Side-chain replacements in a minibinder against a phytoplasma exonuclease

The target was a lambda-exonuclease family protein from Milkweed yellows phytoplasma, possibly just one domain of it.

Target sequence: FKKVFGSDFITNEAVEHGKKTEPKARNFYCFCHGLKYVPVVFTRGLMSASLDGYNEETKTLLEIKCPLNPDGPSWQEFFKTQTIPPFYWAQIQCQLYCSGLEKGYFFVFVNDKLFRNQEVVLDKSFIAKMIIEAEAFQQELEKSRQMVDLARLTENKKNQHQ

The binder was a helical minibinder of 82 residues.

Starting sequence: MLSKELQEKLDKLMKEFSELYDEFIKNYDSYSKEELQKIYDEAKKKLDQIFEIVLNNEVDPKKVKKNGLFPEQLKEMEEMLK

Co-folded model of the target and the binder:
Amino acid sequence: FKKVFGSDFITNEAVEHGKKTEPKARNFYCFCHGLKYVPVVFTRGLMSASLDGYNEETKTLLEIKCPLNPDGPSWQEFFKTQTIPPFYWAQIQCQLYCSGLEKGYFFVFVNDKLFRNQEVVLDKSFIAKMIIEAEAFQQELEKSRQMVDLARLTENKKNQHQ
Amino acid sequence: MLSKELQEKLDKLMKEFSELYDEFIKNYDSYSKEELQKIYDEAKKKLDQIFEIVLNNEVDPKKVKKNGLFPEQLKEMEEMLK
Repeated sequence: FKKVFGSDFITNEAVEHGKKTEPKARNFYCFCHGLKYVPVVFTRGLMSASLDGYNEETKTLLEIKCPLNPDGPSWQEFFKTQTIPPFYWAQIQCQLYCSGLEKGYFFVFVNDKLFRNQEVVLDKSFIAKMIIEAEAFQQELEKSRQMVDLARLTENKKNQHQ
Repeated sequence: MLSKELQEKLDKLMKEFSELYDEFIKNYDSYSKEELQKIYDEAKKKLDQIFEIVLNNEVDPKKVKKNGLFPEQLKEMEEMLK
């Protein structure tokens, strides 16, 4: 499943920071809300999604981001407007679909003094479009695989007459 | 799970924060702004210590439900001091 913004500016340092900090952010979130969220993977049809947190009691999911550079212009815009970047919003829609949930939270955690929590609700129109596109993509992959298989069989027959 | 010592420290800090919050609210109309500020500053310090434990340890969510309001309570005190 393709990212909306791409990943050209993600560094190894940012990835390692996220891996190290995410469990702390989850502990913080769980404490502040009195809820337990556990990481889990859901698969539904053609799609699979890793949830940073799932709470069965509330039927909600948690997506955690831990910016290495919170002063960067995109994170500052999020802190100012609380508008979820489209790429992450789309990722959360996929998570909601795969998990069968209707609500989740986009939690951005820098430290216990700088964090934001934003609710995301399932968008059935977006999901309908996403499913159609995913099915069309799989059909194209299957056609391409069949064409490669046919080419390999043709080459094998050609080699056998040598 | 937290060690016994760390759990006892967390329980004490949570109780102390709750007492500071209750004192702030009970005395809001009778204490000076300076005294209310001191209570807020102490409550903030207790919450910082709570979060240091919480960031590094998983805490039983059933024991946390009453305490999930601490950030909101600190923000309430901050707003009332403005």

The site on the target comprised a helical stretch (K24, N27, F28, C30, F31, C32, H33), the loop after it (G34, L35, K36), strand residue F109, and loop residues E57, D112 and K113. All structures here were computed, so every effect on binding is a prediction rather than a measurement. Each step was made on the best design so far, called the current lead, and compared with it.

1. L10->F/L55->M was predicted to bind better than the starting design. In the binder's first helix, L10 had made no consistent contact, and F10 only grazed target F31. In the second helix, M55 kept the leucine's contacts with target K24, F28 and F109 and also reached D112, while binder V54 picked up target N27. Methionine's longer, flexible chain may have suited this patch, but the replacements came together, so neither could be credited alone. Both were carried forward.

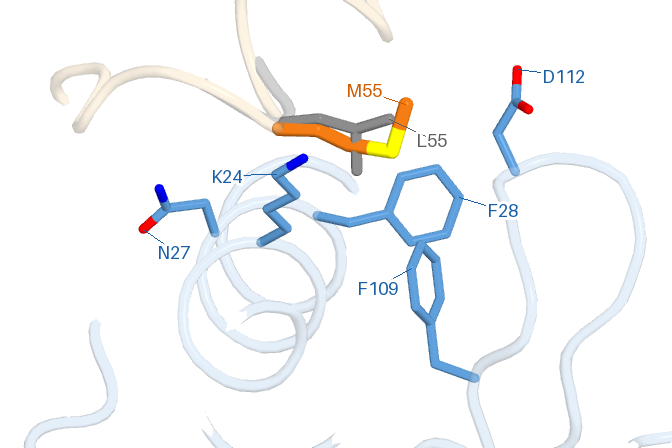
L55->M, with the old side chain in gray, the new one in orange, and target K24, N27, F28, F109 and D112 in blue. These views use one predicted model apiece and draw its polar contacts as dashes; the discussion ignores those that don't recur across predictions.

2. With M55->S, predicted affinity was much lower. Methionine had lain against target K24, F28, F109 and D112, whereas the serine variant could not be placed on the target reliably. A small polar side chain probably left the two aromatic rings without a hydrophobic partner. M55 stayed.

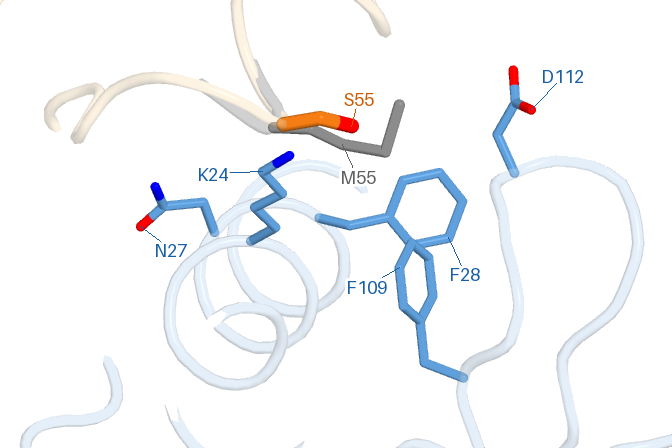
M55->S beside target K24, N27, F28, F109 and D112.

3. V54->F came out behind in the prediction. This second-helix valine had rested against target N27 and F31, and phenylalanine added F28, but the binder settled in a different position. Binder F51 reached target F115 and binder L69 reached target H33, while a backbone hydrogen bond between binder N57 and target N27 disappeared. The ring was probably too bulky for the original fit, so valine was kept.

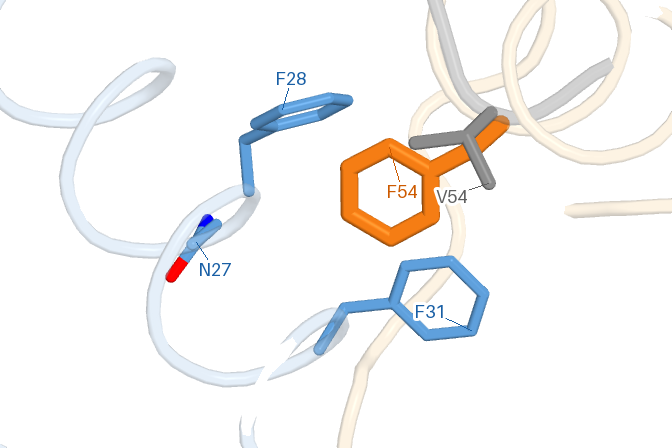
V54->F with target N27, F28 and F31, the old binder superimposed on the new pose.

4. M55->F made the modelled interaction weaker. The ring still met target K24, F28 and F109 but lost D112. New backbone hydrogen bonds, from binder V54 to target N27 and binder G68 to target C32, did not compensate. Taken with the serine result, this suggested that the position needed a sizeable hydrophobic side chain, and that a flexible one fitted better than a rigid ring. The lead did not change.

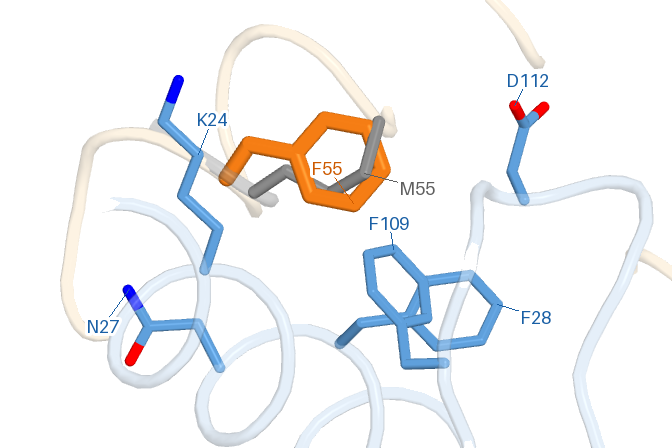
M55->F among target K24, N27, F28, F109 and D112.

5. Predicted binding was improved by F51->Y. In the second helix, phenylalanine had touched target F28, F31, C32 and D112, and tyrosine kept all but C32. Binder L47 now met target F31 and binder L69 met target H33, although the bond from binder N57 to target N27 was lost. A hydroxyl might suit a spot where aromatic residues border an aspartate, but it showed no hydrogen bond to the target, so the contacts did not fully explain the gain. Y51 joined the current lead.

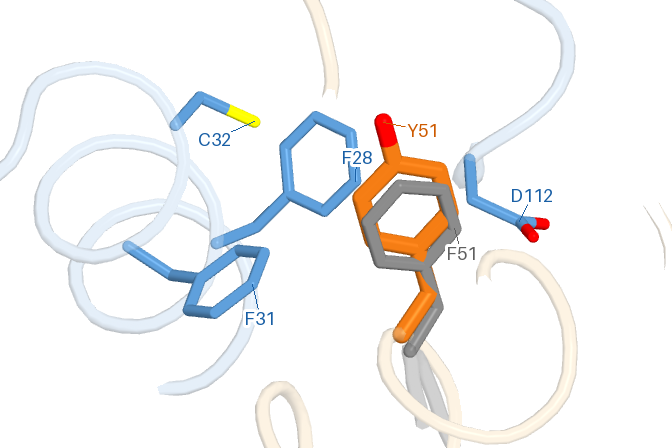
F51->Y near target F28, F31, C32 and D112.

6. L69->F was predicted to bind far worse. Leucine, in the loop before the binder's third helix, had leaned on target H33, and phenylalanine touched both H33 and C32. Binder N57 regained its bond to target N27 and binder P61 met target G34, but binder L47 came away from target F31. These changes hardly explained so large a drop; perhaps the ring was an awkward shape for the loop. Leucine remained.

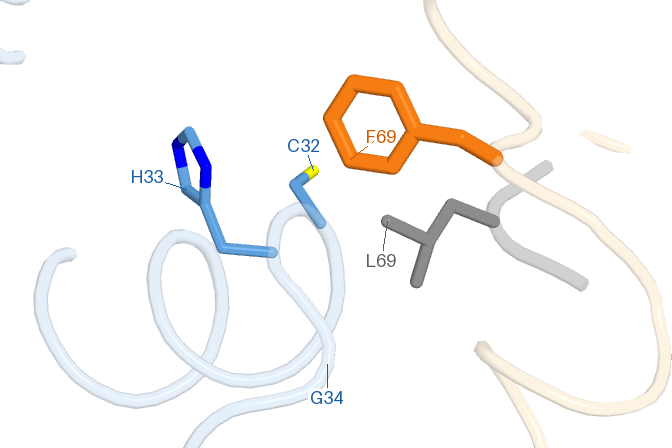
L69->F next to target C32, H33 and G34.

7. For K65->Q/L69->M, predicted affinity was lower. Both positions lay in that same binder loop. Lysine had rested against target G34, which glutamine only brushed, while methionine preserved leucine's contact with target H33. The bond between binder N57 and target N27 reappeared. This step alone could not show which replacement was responsible, and the pair was dropped.

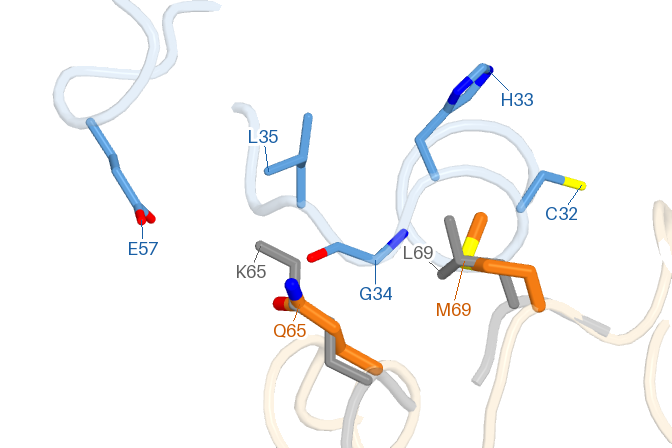
K65->Q/L69->M with target C32, H33, G34, L35 and E57.

8. L47->H came out far behind in the prediction. This second-helix leucine had helped cover target F31, but histidine lay against target D112 and the binder moved. Binder Y51 also lost target F31, binder M55 lost target D112, and the salt bridge from binder D48 to target K113 broke. Gains at target K24, N27 and G34 did not make up for this. The polar ring seemed to have disturbed the hydrophobic cluster around F31, and L47 was retained.

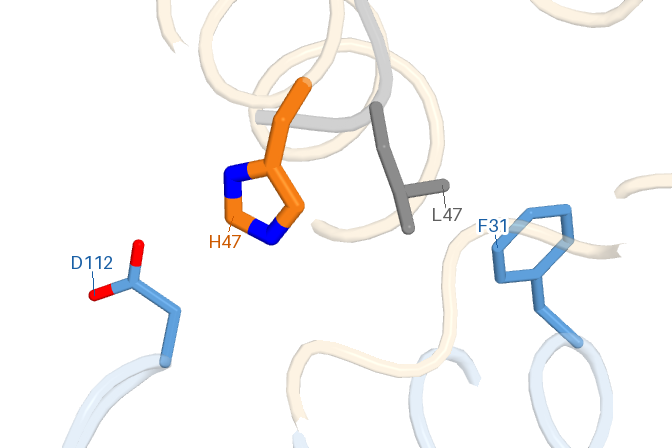
L47->H with target F31 and D112.

9. After K65->D, predicted binding was sharply reduced. Lysine had contacted target G34, but with aspartate no dependable binding arrangement emerged. A short, negatively charged side chain may have been a poor match for the backbone carbonyls there and for nearby target E57, though no contacts were available to check this. The lead kept its lysine.

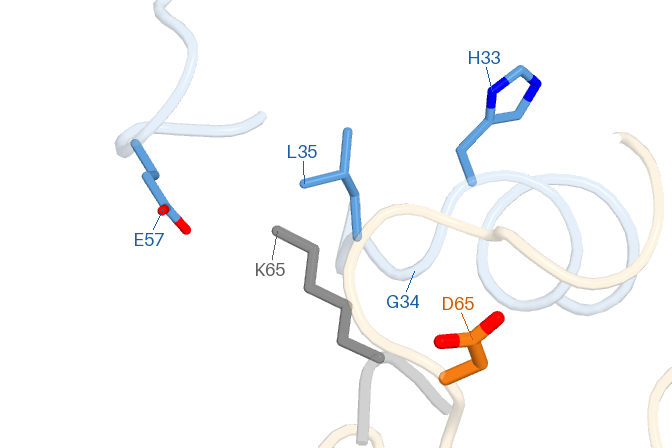
K65->D with target H33, G34, L35 and E57, the variant overlaid on the earlier design's pose.

10. With K65->Q alone, the modelled interaction got stronger. In place of lysine's contact with target G34, glutamine lay against target F31 and hydrogen-bonded to its backbone. Binder Y51 regained target C32, binder P61 reached target C30, and the bond from binder N57 to target N27 returned, while binder L47 lost target F31 and binder V64 lost target G34. A neutral amide can donate a hydrogen bond to a backbone carbonyl, which aspartate's carboxylate cannot, and this plausibly helped. The result also pointed to M69 as the liability in step 7, where that bond had not formed. Q65 was carried forward.

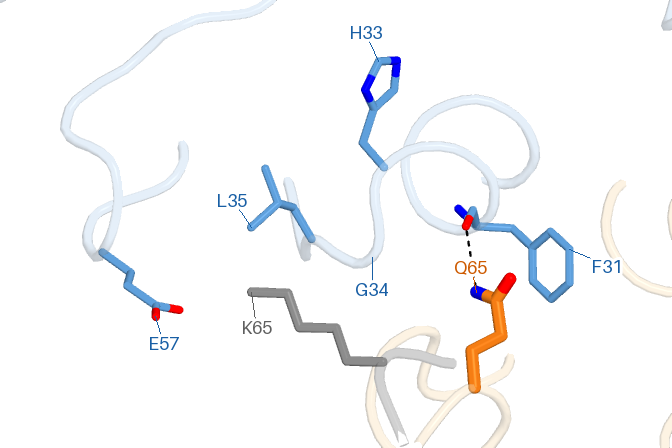
K65->Q alongside target F31, H33, G34, L35 and E57.

11. L69->V was predicted to bind much worse. Leucine had reached target H33, whereas the shorter valine held no lasting contact. Other loop interactions went with it: binder P61 with target C30, the salt bridge from binder K62 to target E57, and the hydrogen bond from binder Q65 to target F31. Since phenylalanine and methionine had also fared worse, leucine's particular length and branching probably held this loop in place. It stayed.

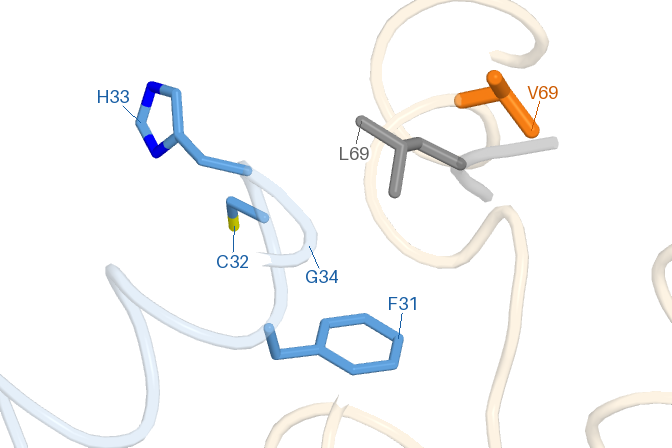
L69->V with target F31, C32, H33 and G34.

12. V54->S left predicted affinity far lower. Valine had sat against target N27 and F31, and the serine variant yielded no trustworthy model of the complex. Removing nonpolar surface beside F31 was the likely cause. Together with step 3, this suggested a snug space for a compact hydrophobic residue, and V54 remained.

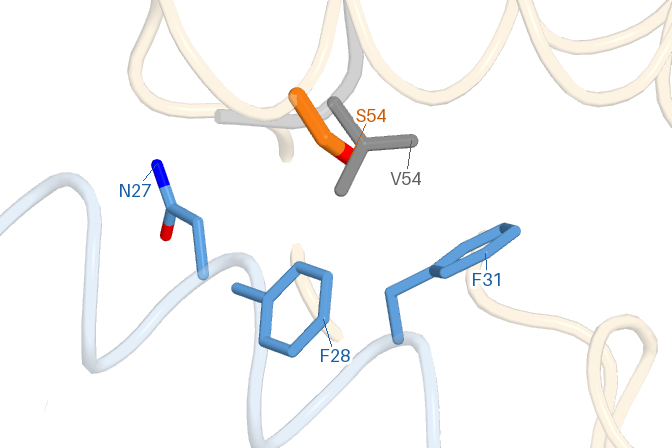
V54->S beside target N27, F28 and F31.

13. Predicted binding was essentially unchanged by P61->V. The loop proline had touched target C30, G34 and L35, and valine kept these while adding F31. A small nonpolar side chain seemed to be enough here, and the extra contact brought no clear benefit. The current lead kept proline.

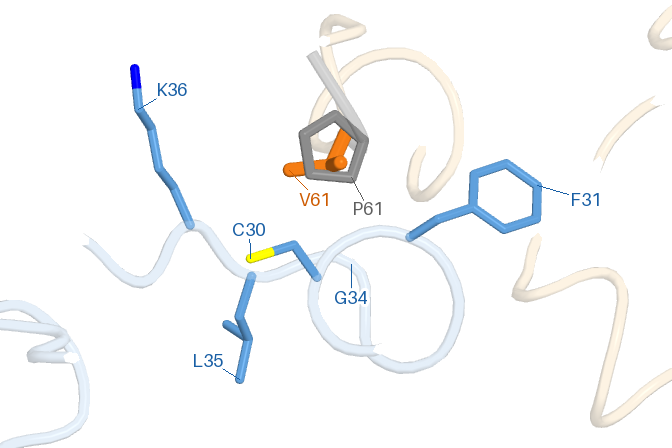
P61->V with target C30, F31, G34, L35 and K36.

14. N56->L weakened the modelled interaction. At the end of the second helix, asparagine had hydrogen-bonded to target K24. Leucine still touched that lysine but had no polar group to offer, and the nonpolar contact was apparently a poor trade. N56 was kept.

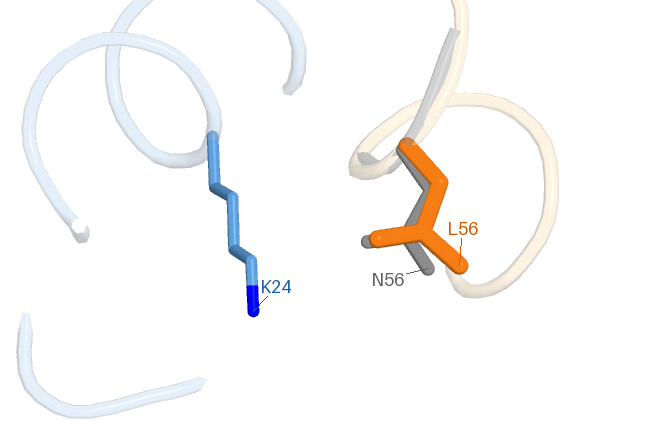
N56->L next to target K24.

15. P71->L came out well behind in the prediction, a large loss. Proline, at the start of the third helix, had nestled against target F31 and C32. Leucine lost both and only skimmed target F115, and binder M14 also parted from target F31. Proline's compact, rigid ring probably both fitted the surface and shaped the start of the helix. The replacement was not kept.

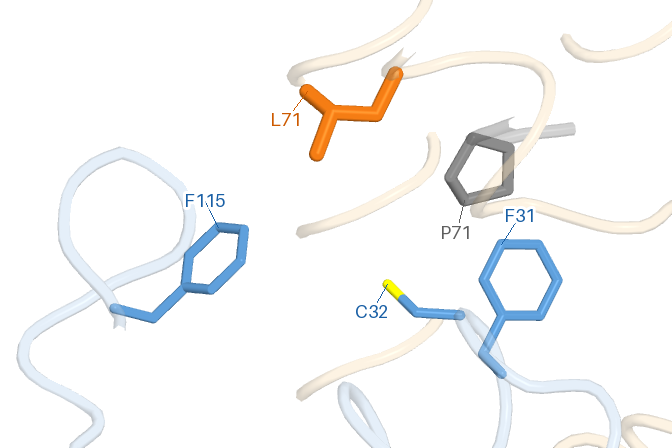
P71->L with target F31, C32 and F115.

The best design was the one from step 10, carrying L10->F/F51->Y/L55->M/K65->Q. It was predicted to bind far better than the starting design, and its interface was modelled with confidence.

Final sequence: MLSKELQEKFDKLMKEFSELYDEFIKNYDSYSKEELQKIYDEAKKKLDQIYEIVMNNEVDPKKVQKNGLFPEQLKEMEEMLK

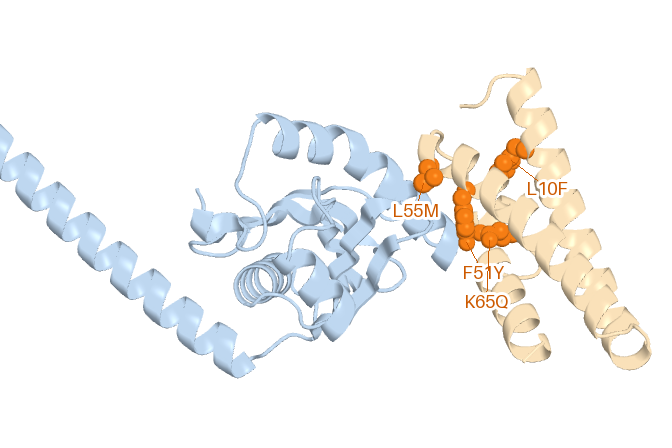
The whole final complex, with the target in pale blue, the binder in pale orange, and side chains that differ from the start as orange spheres.

Overall, the predictions favored a close hydrophobic fit around target F31, which binder M14, I50, Y51, V54, V64, Q65 and P71 all touched in the final model. On the binder, they favored tyrosine at 51, compact valine at 54, and a flexible hydrophobic chain at 55 facing target F28 and F109. They also favored leucine at 69 against target H33, proline at 71 against target F31 and C32, and leucine over histidine at 47. Position 61 accepted proline or valine.

Around that core, the models preferred neutral amides: binder Q65 for the backbone of target F31 and binder N56 for target K24. Salt bridges from binder D48 to target K113 and binder K62 to target E57 were present, but neither was tested directly. The predictions argued against serine or phenylalanine at 54 and 55, aspartate at 65, leucine at 56 or 71, and every substitute tried at 69. Extra bulk often added a contact yet lowered predicted affinity, so shape appeared to matter more than the amount of surface touched.